Q: The target is a response regulatory domain-containing protein from an unclassified Zixibacteria organism: MKNILIVDDEEDIRSLYQCELEGEGYKTHSVASGEEALQFIGADTSVDLVILDIKMGLLDGLQVLERLRGMKSDLPVILNSAYSTYKNNFTSWLADAYLVKSPNLDELKTQVKELLAP

The starting design is an 87-residue minibinder: SQYERDHLAYVGERKKIEATIYRIQARIEALGAGSPRHREFERRRDELLDEIGEVFLYMWKERVPFAERVVLVRAAIALLRALERAV

In silico complex, binder last:
Amino acid sequence: MKNILIVDDEEDIRSLYQCELEGEGYKTHSVASGEEALQFIGADTSVDLVILDIKMGLLDGLQVLERLRGMKSDLPVILNSAYSTYKNNFTSWLADAYLVKSPNLDELKTQVKELLAP
Amino acid sequence: SQYERDHLAYVGERKKIEATIYRIQARIEALGAGSPRHREFERRRDELLDEIGEVFLYMWKERVPFAERVVLVRAAIALLRALERAV
Repeated sequence: MKNILIVDDEEDIRSLYQCELEGEGYKTHSVASGEEALQFIGADTSVDLVILDIKMGLLDGLQVLERLRGMKSDLPVILNSAYSTYKNNFTSWLADAYLVKSPNLDELKTQVKELLAP
Repeated sequence: SQYERDHLAYVGERKKIEATIYRIQARIEALGAGSPRHREFERRRDELLDEIGEVFLYMWKERVPFAERVVLVRAAIALLRALERAV
């Protein structure tokens, strides 16, 4: 029913998140790069929430977030980072949630459920 | 729904933070790189951004409801606008 876009350059992360979130009843799509994410969302596809990794190759997640806000200002975005240090970059404030990557996905699932609440 | 309305209100207020920060940065750059005033206002901007960053961290960690986030963001906007006027 709800569509989640997962943006992360690590295949293992994409596979894990898709498996876990599809197990929760969501439809998922994943891309490996910020450019792919922008193309996917720019094609006016049905995306209800984005989980966005900050550190990716050429185009980092904060740059993607800023561009997304120019395209779809109210699309829920969760930043997903190996580090907590990006909170002081004001671009990160455009996200609805900021999570530090963890093998335990309970907080991610909670945030997704809350941000997609009817 | 009320949730969706609260989220849209938060999104709208949050946009004002970014817009105000960009105006502050433009005013500081107009002071001329390396001047004492330029360095003063860069420091004051950075200190305020640190304080606002702590507010966002709090809102994220506590999962503060969007209606309450609007109040916190409006306070942050007021502080940013005061800095903007001072530059």

Where do they meet?

A: Binder helices 1 and 2 cover a hydrophobic patch of target Phe90, Trp93 and Leu94, bordered by target Glu66, Arg69, Asp74, Lys87 and Asp96. Binder Tyr3, Arg63 and Phe66 lie near target Glu114 and Leu115. All structures and outcomes here are computed, with no experiment behind them. Residues are the binder's unless called the target's.

Q: Would I regret ordering Arg14Lys + Lys15Asp + Tyr22Gln + Phe56Met?

A: Probably; predicted binding is far worse, and the complex cannot be modelled reliably. In the starting design, Arg14 pairs with target Asp96, Lys15 grazes target Ser73, Tyr22 hydrogen-bonds to target Glu66, and Phe56 rests against target Trp93. No single substitution can be blamed.

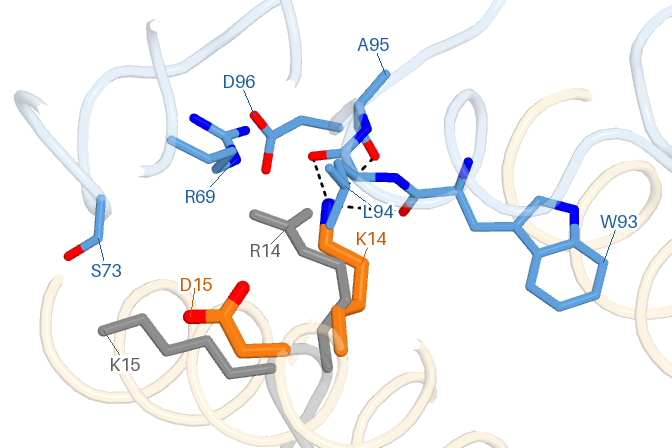
Arg14Lys and Lys15Asp near target Arg69, Ser73 and Asp96, with old side chains gray, new ones orange and target residues blue. Each close-up shows one of several predicted models, with close polar atoms joined by dashes; some don't hold up in repeat predictions, and the text doesn't count them.

Q: Up, down or flat: what does Leu8Phe + Val11Arg + Ile21Leu + Leu57Val do to predicted binding?

A: Far down. Arg11 gains a salt bridge to target Asp96 but sits near the like-charged target Arg69, which may offset it. Phe8 only brushes target Asp74, and Tyr22 loses its contacts. Leu21 and Val57 keep their predecessors' partners.

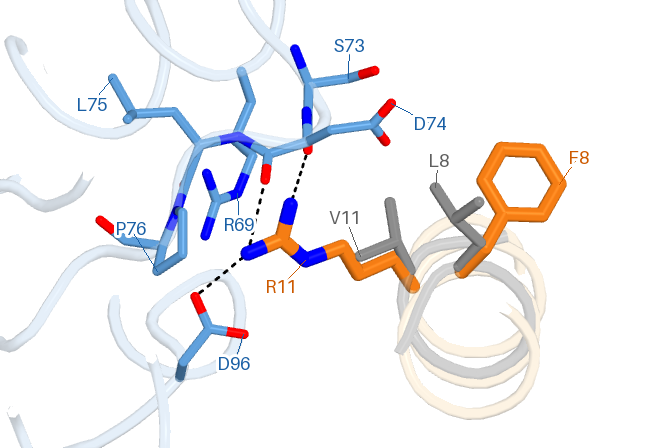
Val11Arg and Leu8Phe beside target Arg69, Asp74 and Asp96.

Q: Is Tyr3Phe expected to enhance or reduce affinity?

A: It is expected to enhance it, and becomes the working design. Removing the hydroxyl ends a hydrogen bond to the target Glu114 backbone, while the ring stays against target Leu115, suggesting that hydrophobic contact matters more here. Elsewhere, Asp50 gains a salt bridge to target Lys87.

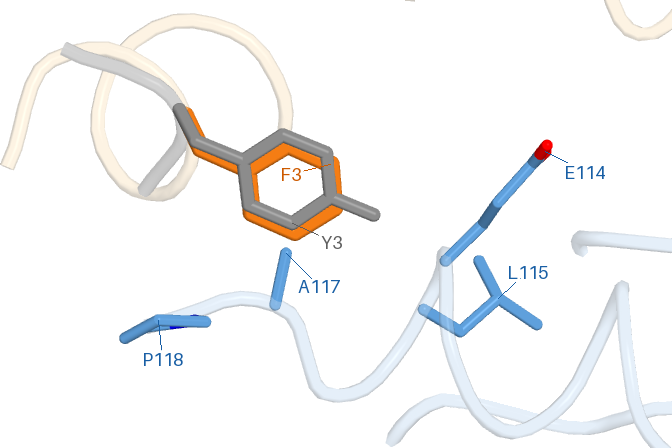
Tyr3Phe beside target Glu114 and Leu115.

Q: If I drop Arg14Pro + Lys15Gln + Leu49Val + Asp50Pro from my panel, do I miss a better binder?

A: No; predicted binding falls steeply, leaving no trustworthy pose. The prolines replace residues paired with target Asp96 and Lys87, and valine shortens a side chain touching target Trp93. Proline lacks the backbone NH a helix needs, so helices 1 and 2 may both be disrupted.

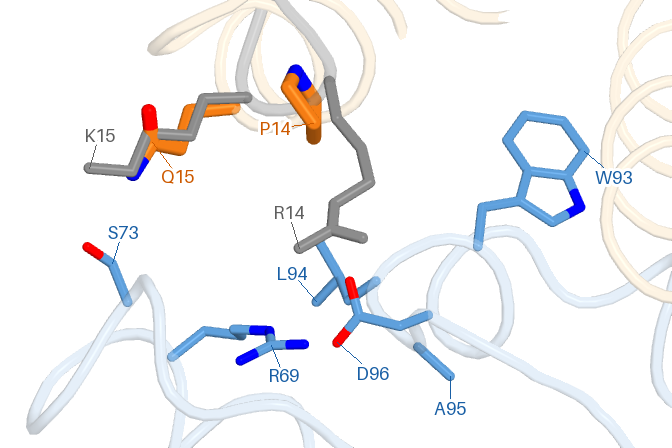
Arg14Pro and Lys15Gln, overlaid on the earlier pose, near target Leu94 and Asp96.

Q: Is Tyr10Val + Ile17Val + Gly53Asn + Phe56Tyr an order I'd regret?

A: Probably; it is predicted to bind far worse, with an uncertain placement. Ile17 and Phe56 normally press against target Trp93, while Tyr10 and Gly53 skim it. Shrinking some neighbours and adding polar bulk to others plausibly spoils the fit around that ring.

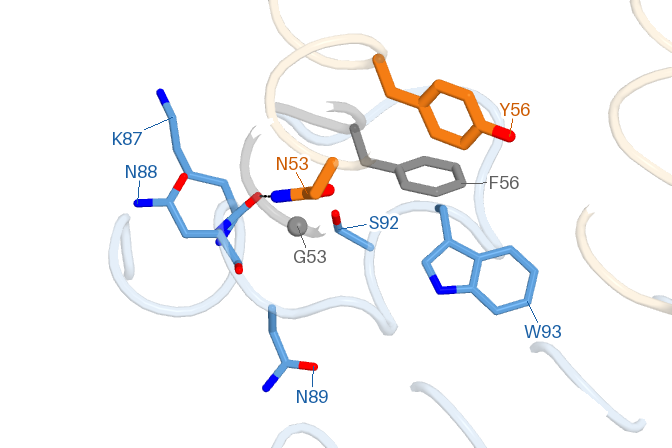
Gly53Asn and Phe56Tyr near target Lys87 and Trp93.

Q: Does Glu18Ser + Tyr22Arg + Leu49Phe + Leu57Pro send predicted binding up, down or nowhere?

A: Sharply down. Arg22 forms a salt bridge with target Glu66, but positions 18 and 22 both leave target Phe90. Phe49 hardly reaches target Trp93, and Pro57 loses target Lys87 and may bend helix 2. The combination says little about each substitution.

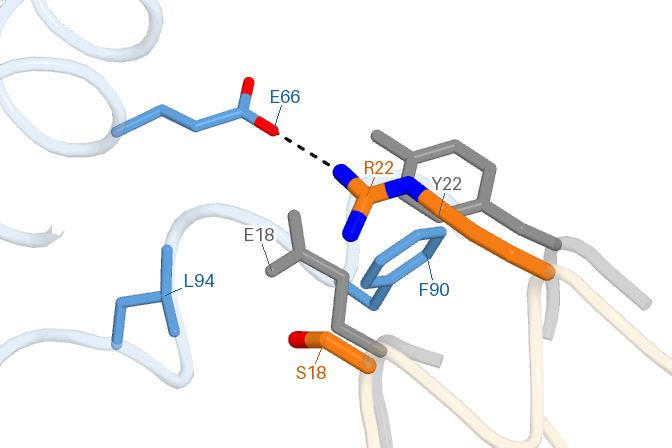
Glu18Ser and Tyr22Arg near target Glu66, Phe90 and Leu94.

Q: Should Tyr10Arg be affinity-enhancing or affinity-reducing?

A: It is expected to be strongly reducing, and no dependable complex emerges. Tyr10 only grazes target Trp93, Ala95 and Asp96, so its contacts don't explain a loss this large.

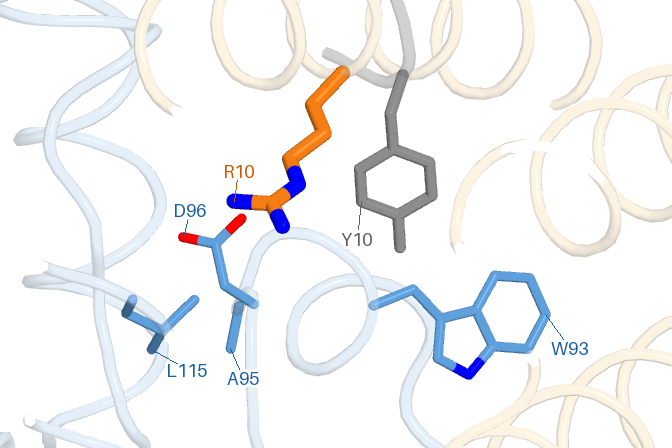
Tyr10Arg, overlaid on the earlier pose, near target Trp93 and Asp96.

Q: Would skipping Arg63Met cost me a better binder?

A: No; predicted binding declines. Arg63, in the loop after helix 2, forms a salt bridge with target Glu114. Methionine touches target Thr110 and Gln111 but cannot pair with an acid, so the charge probably matters.

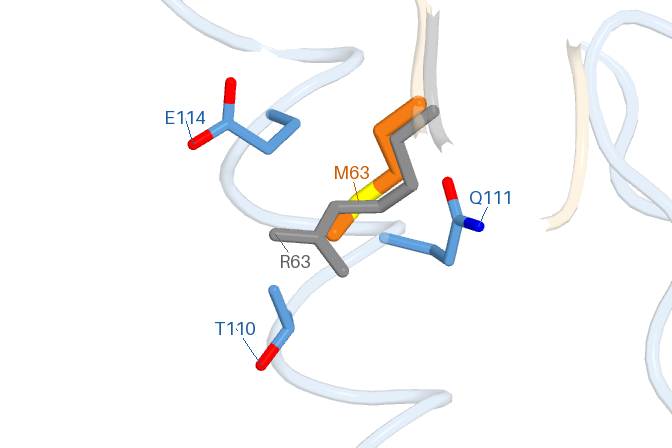
Arg63Met beside target Thr110, Gln111 and Glu114.

Q: Would I be sorry to order His7Tyr + Ile17Tyr + Phe66Val + Arg69Lys?

A: Probably; predicted binding is much worse, and the binder's position is unresolved. His7 and Arg69 normally hydrogen-bond to target Asp96, Ile17 meets target Trp93, and Phe66 meets target Leu115. Any of these changes could be responsible.

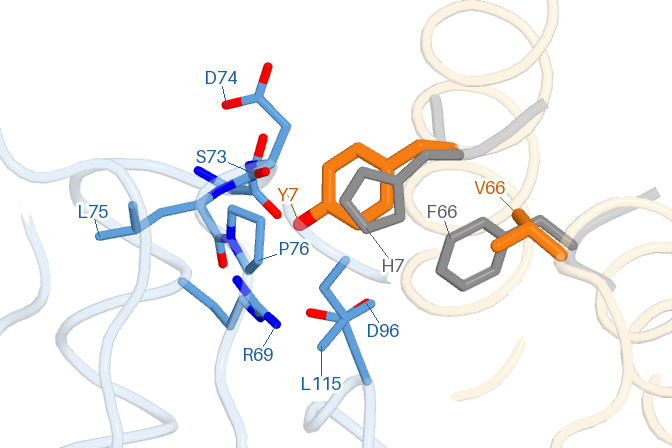
His7Tyr and Phe66Val, overlaid on the earlier pose, near target Asp74, Asp96 and Leu115.

Q: Up, down or flat for Trp60Met?

A: Far down in the prediction, with no credible binding arrangement. From helix 2, Trp60 spans target Ser92, Trp93, Ala97 and Tyr98. Thin, flexible methionine presumably cannot fill the space of that broad, rigid ring.

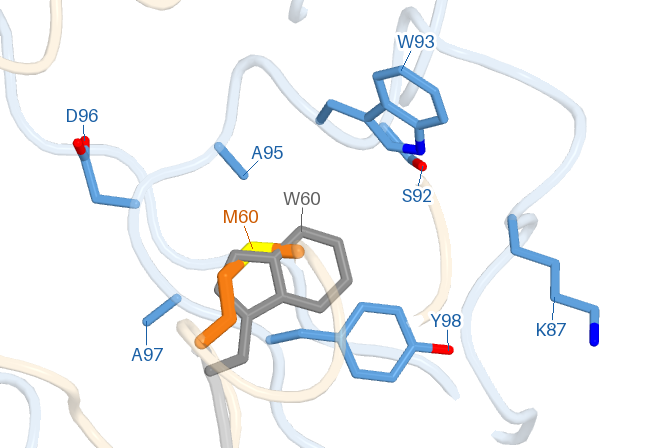
Trp60Met among target Ser92, Trp93, Ala97 and Tyr98.

Q: Is Leu57Ile expected to raise or lower affinity?

A: Neither; predicted affinity is about the same, and Leu57 stays. Both isomers lie against target Lys87. The salt bridge from Asp50 to that lysine disappears, suggesting it contributes little.

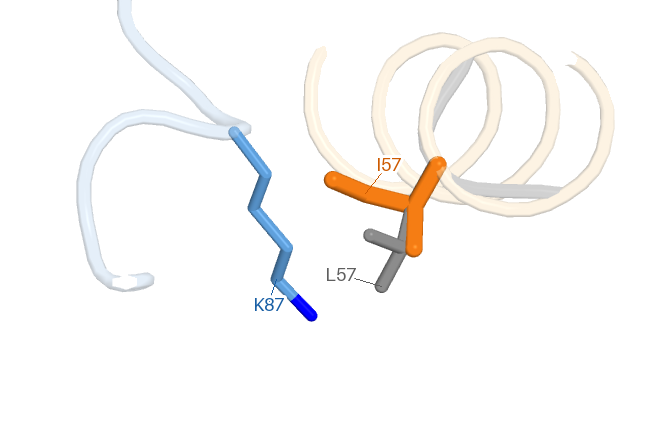
Leu57Ile beside target Lys87.

Q: Would I miss a better binder by leaving out Phe3Val + Tyr10Trp + Asp50Ala + Leu57Lys?

A: No; it is predicted to bind worse. Val3 trades target Leu115 for target Pro118, Trp10 makes only glancing contact, and Ala50 cannot pair with target Lys87. Lys57 gains a hydrogen bond to target Asn88, but puts a positive charge beside target Lys87. The losses apparently outweigh the gain.

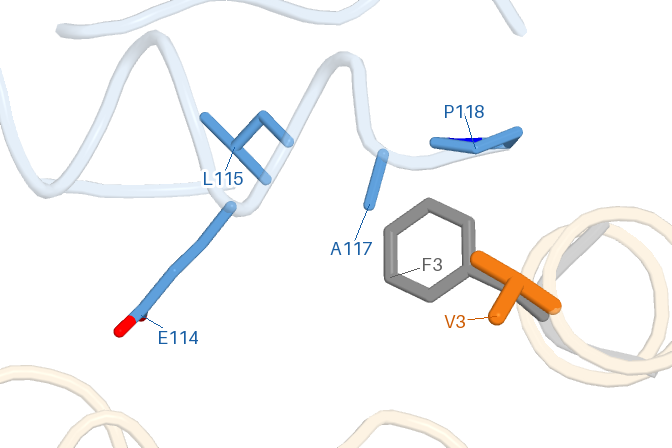
Phe3Val near target Leu115 and Pro118.

Q: Would I regret ordering Glu18His?

A: No; predicted binding improves greatly, and this becomes the working design. Glu18, on helix 1, sits near the like-charged target Glu66. Histidine removes that charge, hydrogen-bonds to the target Phe90 backbone, and lays its ring against target Phe90, Trp93 and Leu94. Less repulsion and a closer fit probably both help.

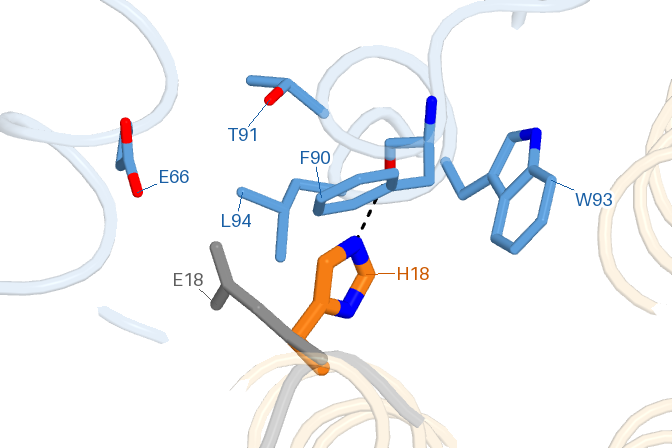
Glu18His among target Glu66, Phe90, Trp93 and Leu94.

Q: With Val11Leu + Gln25Arg + Leu49Phe + Leu57Glu, is predicted binding up, down or flat?

A: Down. Glu57 gains a salt bridge to target Lys87, Phe49 reaches target Phe90, and Arg25 remains peripheral. However, Leu11 loses target Ser73, His7 and Leu8 leave target Asp74, and Phe66 leaves target Leu115. The binder may shift, paying for new contacts with old ones.

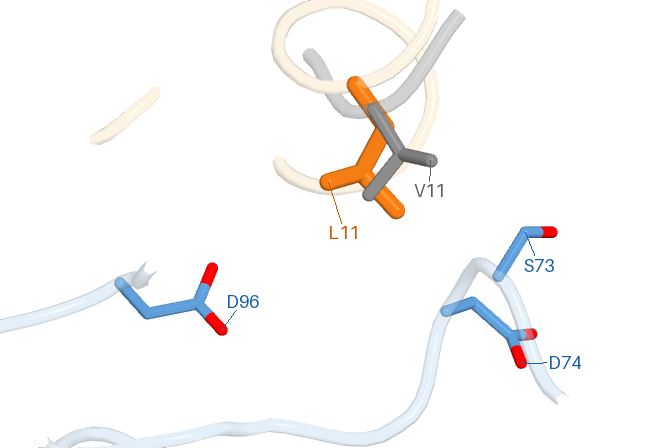
Val11Leu near target Ser73 and Asp74.

Q: Is Arg14Thr + Ile21Val + Tyr22Arg + Leu57Gln expected to enhance or reduce affinity?

A: It is expected to enhance it, and becomes the working design. Thr14 gives up the salt bridge to target Asp96 but keeps target Leu94 and removes a like charge near target Arg69, which Val11 and Lys15 now contact. Arg22 pairs with target Glu66 and, like Val21, touches target Phe90. Gln57 adds a hydrogen bond to target Asn88. Better charge matching is a plausible reason, though the credit belongs to the set.

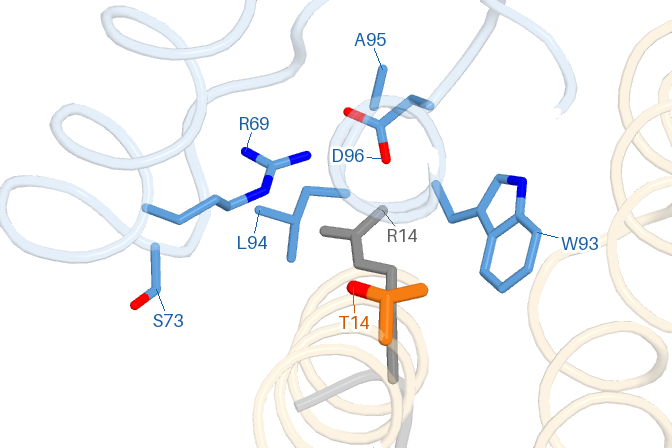
Arg14Thr near target Arg69, Leu94 and Asp96.

Q: If I drop Val21Met, am I missing a better binder?

A: No; predicted binding is about the same, so Val21 stays. Both side chains touch target Phe90, and the extra length brings no evident benefit.

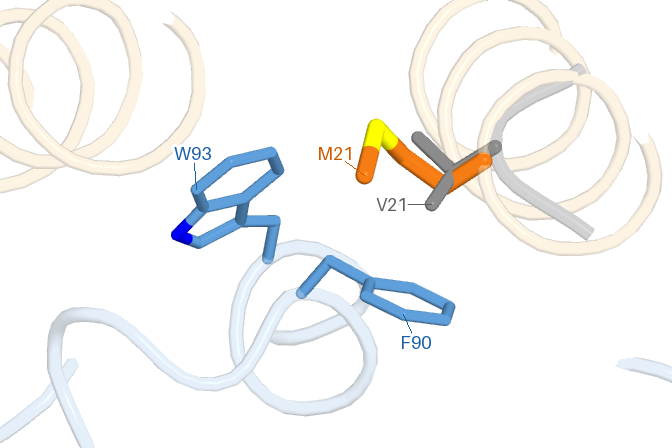
Val21Met near target Phe90 and Trp93.

Q: Which design is best overall?

A: The one carrying Tyr3Phe + Arg14Thr + Glu18His + Ile21Val + Tyr22Arg + Leu57Gln, predicted to bind far better than the start, with a confidently modelled interface: SQFERDHLAYVGETKKIHATVRRIQARIEALGAGSPRHREFERRRDELLDEIGEVFQYMWKERVPFAERVVLVRAAIALLRALERAV

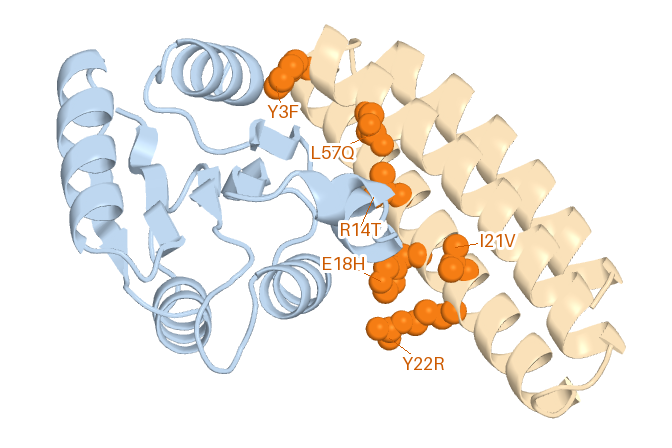
The final complex, target pale blue and binder pale orange, with side chains that differ from the start as orange spheres.

Q: What does this target want from a binder?

A: The predictions favor a hydrophobic cradle for target Trp93, built from Ile17, Leu49, Ile52, Phe56 and the broad ring of Trp60. They favor histidine at 18 against target Phe90 and Leu94, valine or methionine at 21, and phenylalanine at 3, which joins Phe66 against target Leu115.

Around the rim, they favor Arg63 opposite target Glu114, and retain the hydrogen bonds from His7 and Arg69 to target Asp96. Small, uncharged Thr14, positive Arg22 and polar Gln57 are supported only as a group, with Val21.

They argue against an acid at 18, arginine at 10, methionine at 60 or 63 and, less directly, proline within the helices. An added salt bridge is not enough when the surrounding contacts are lost.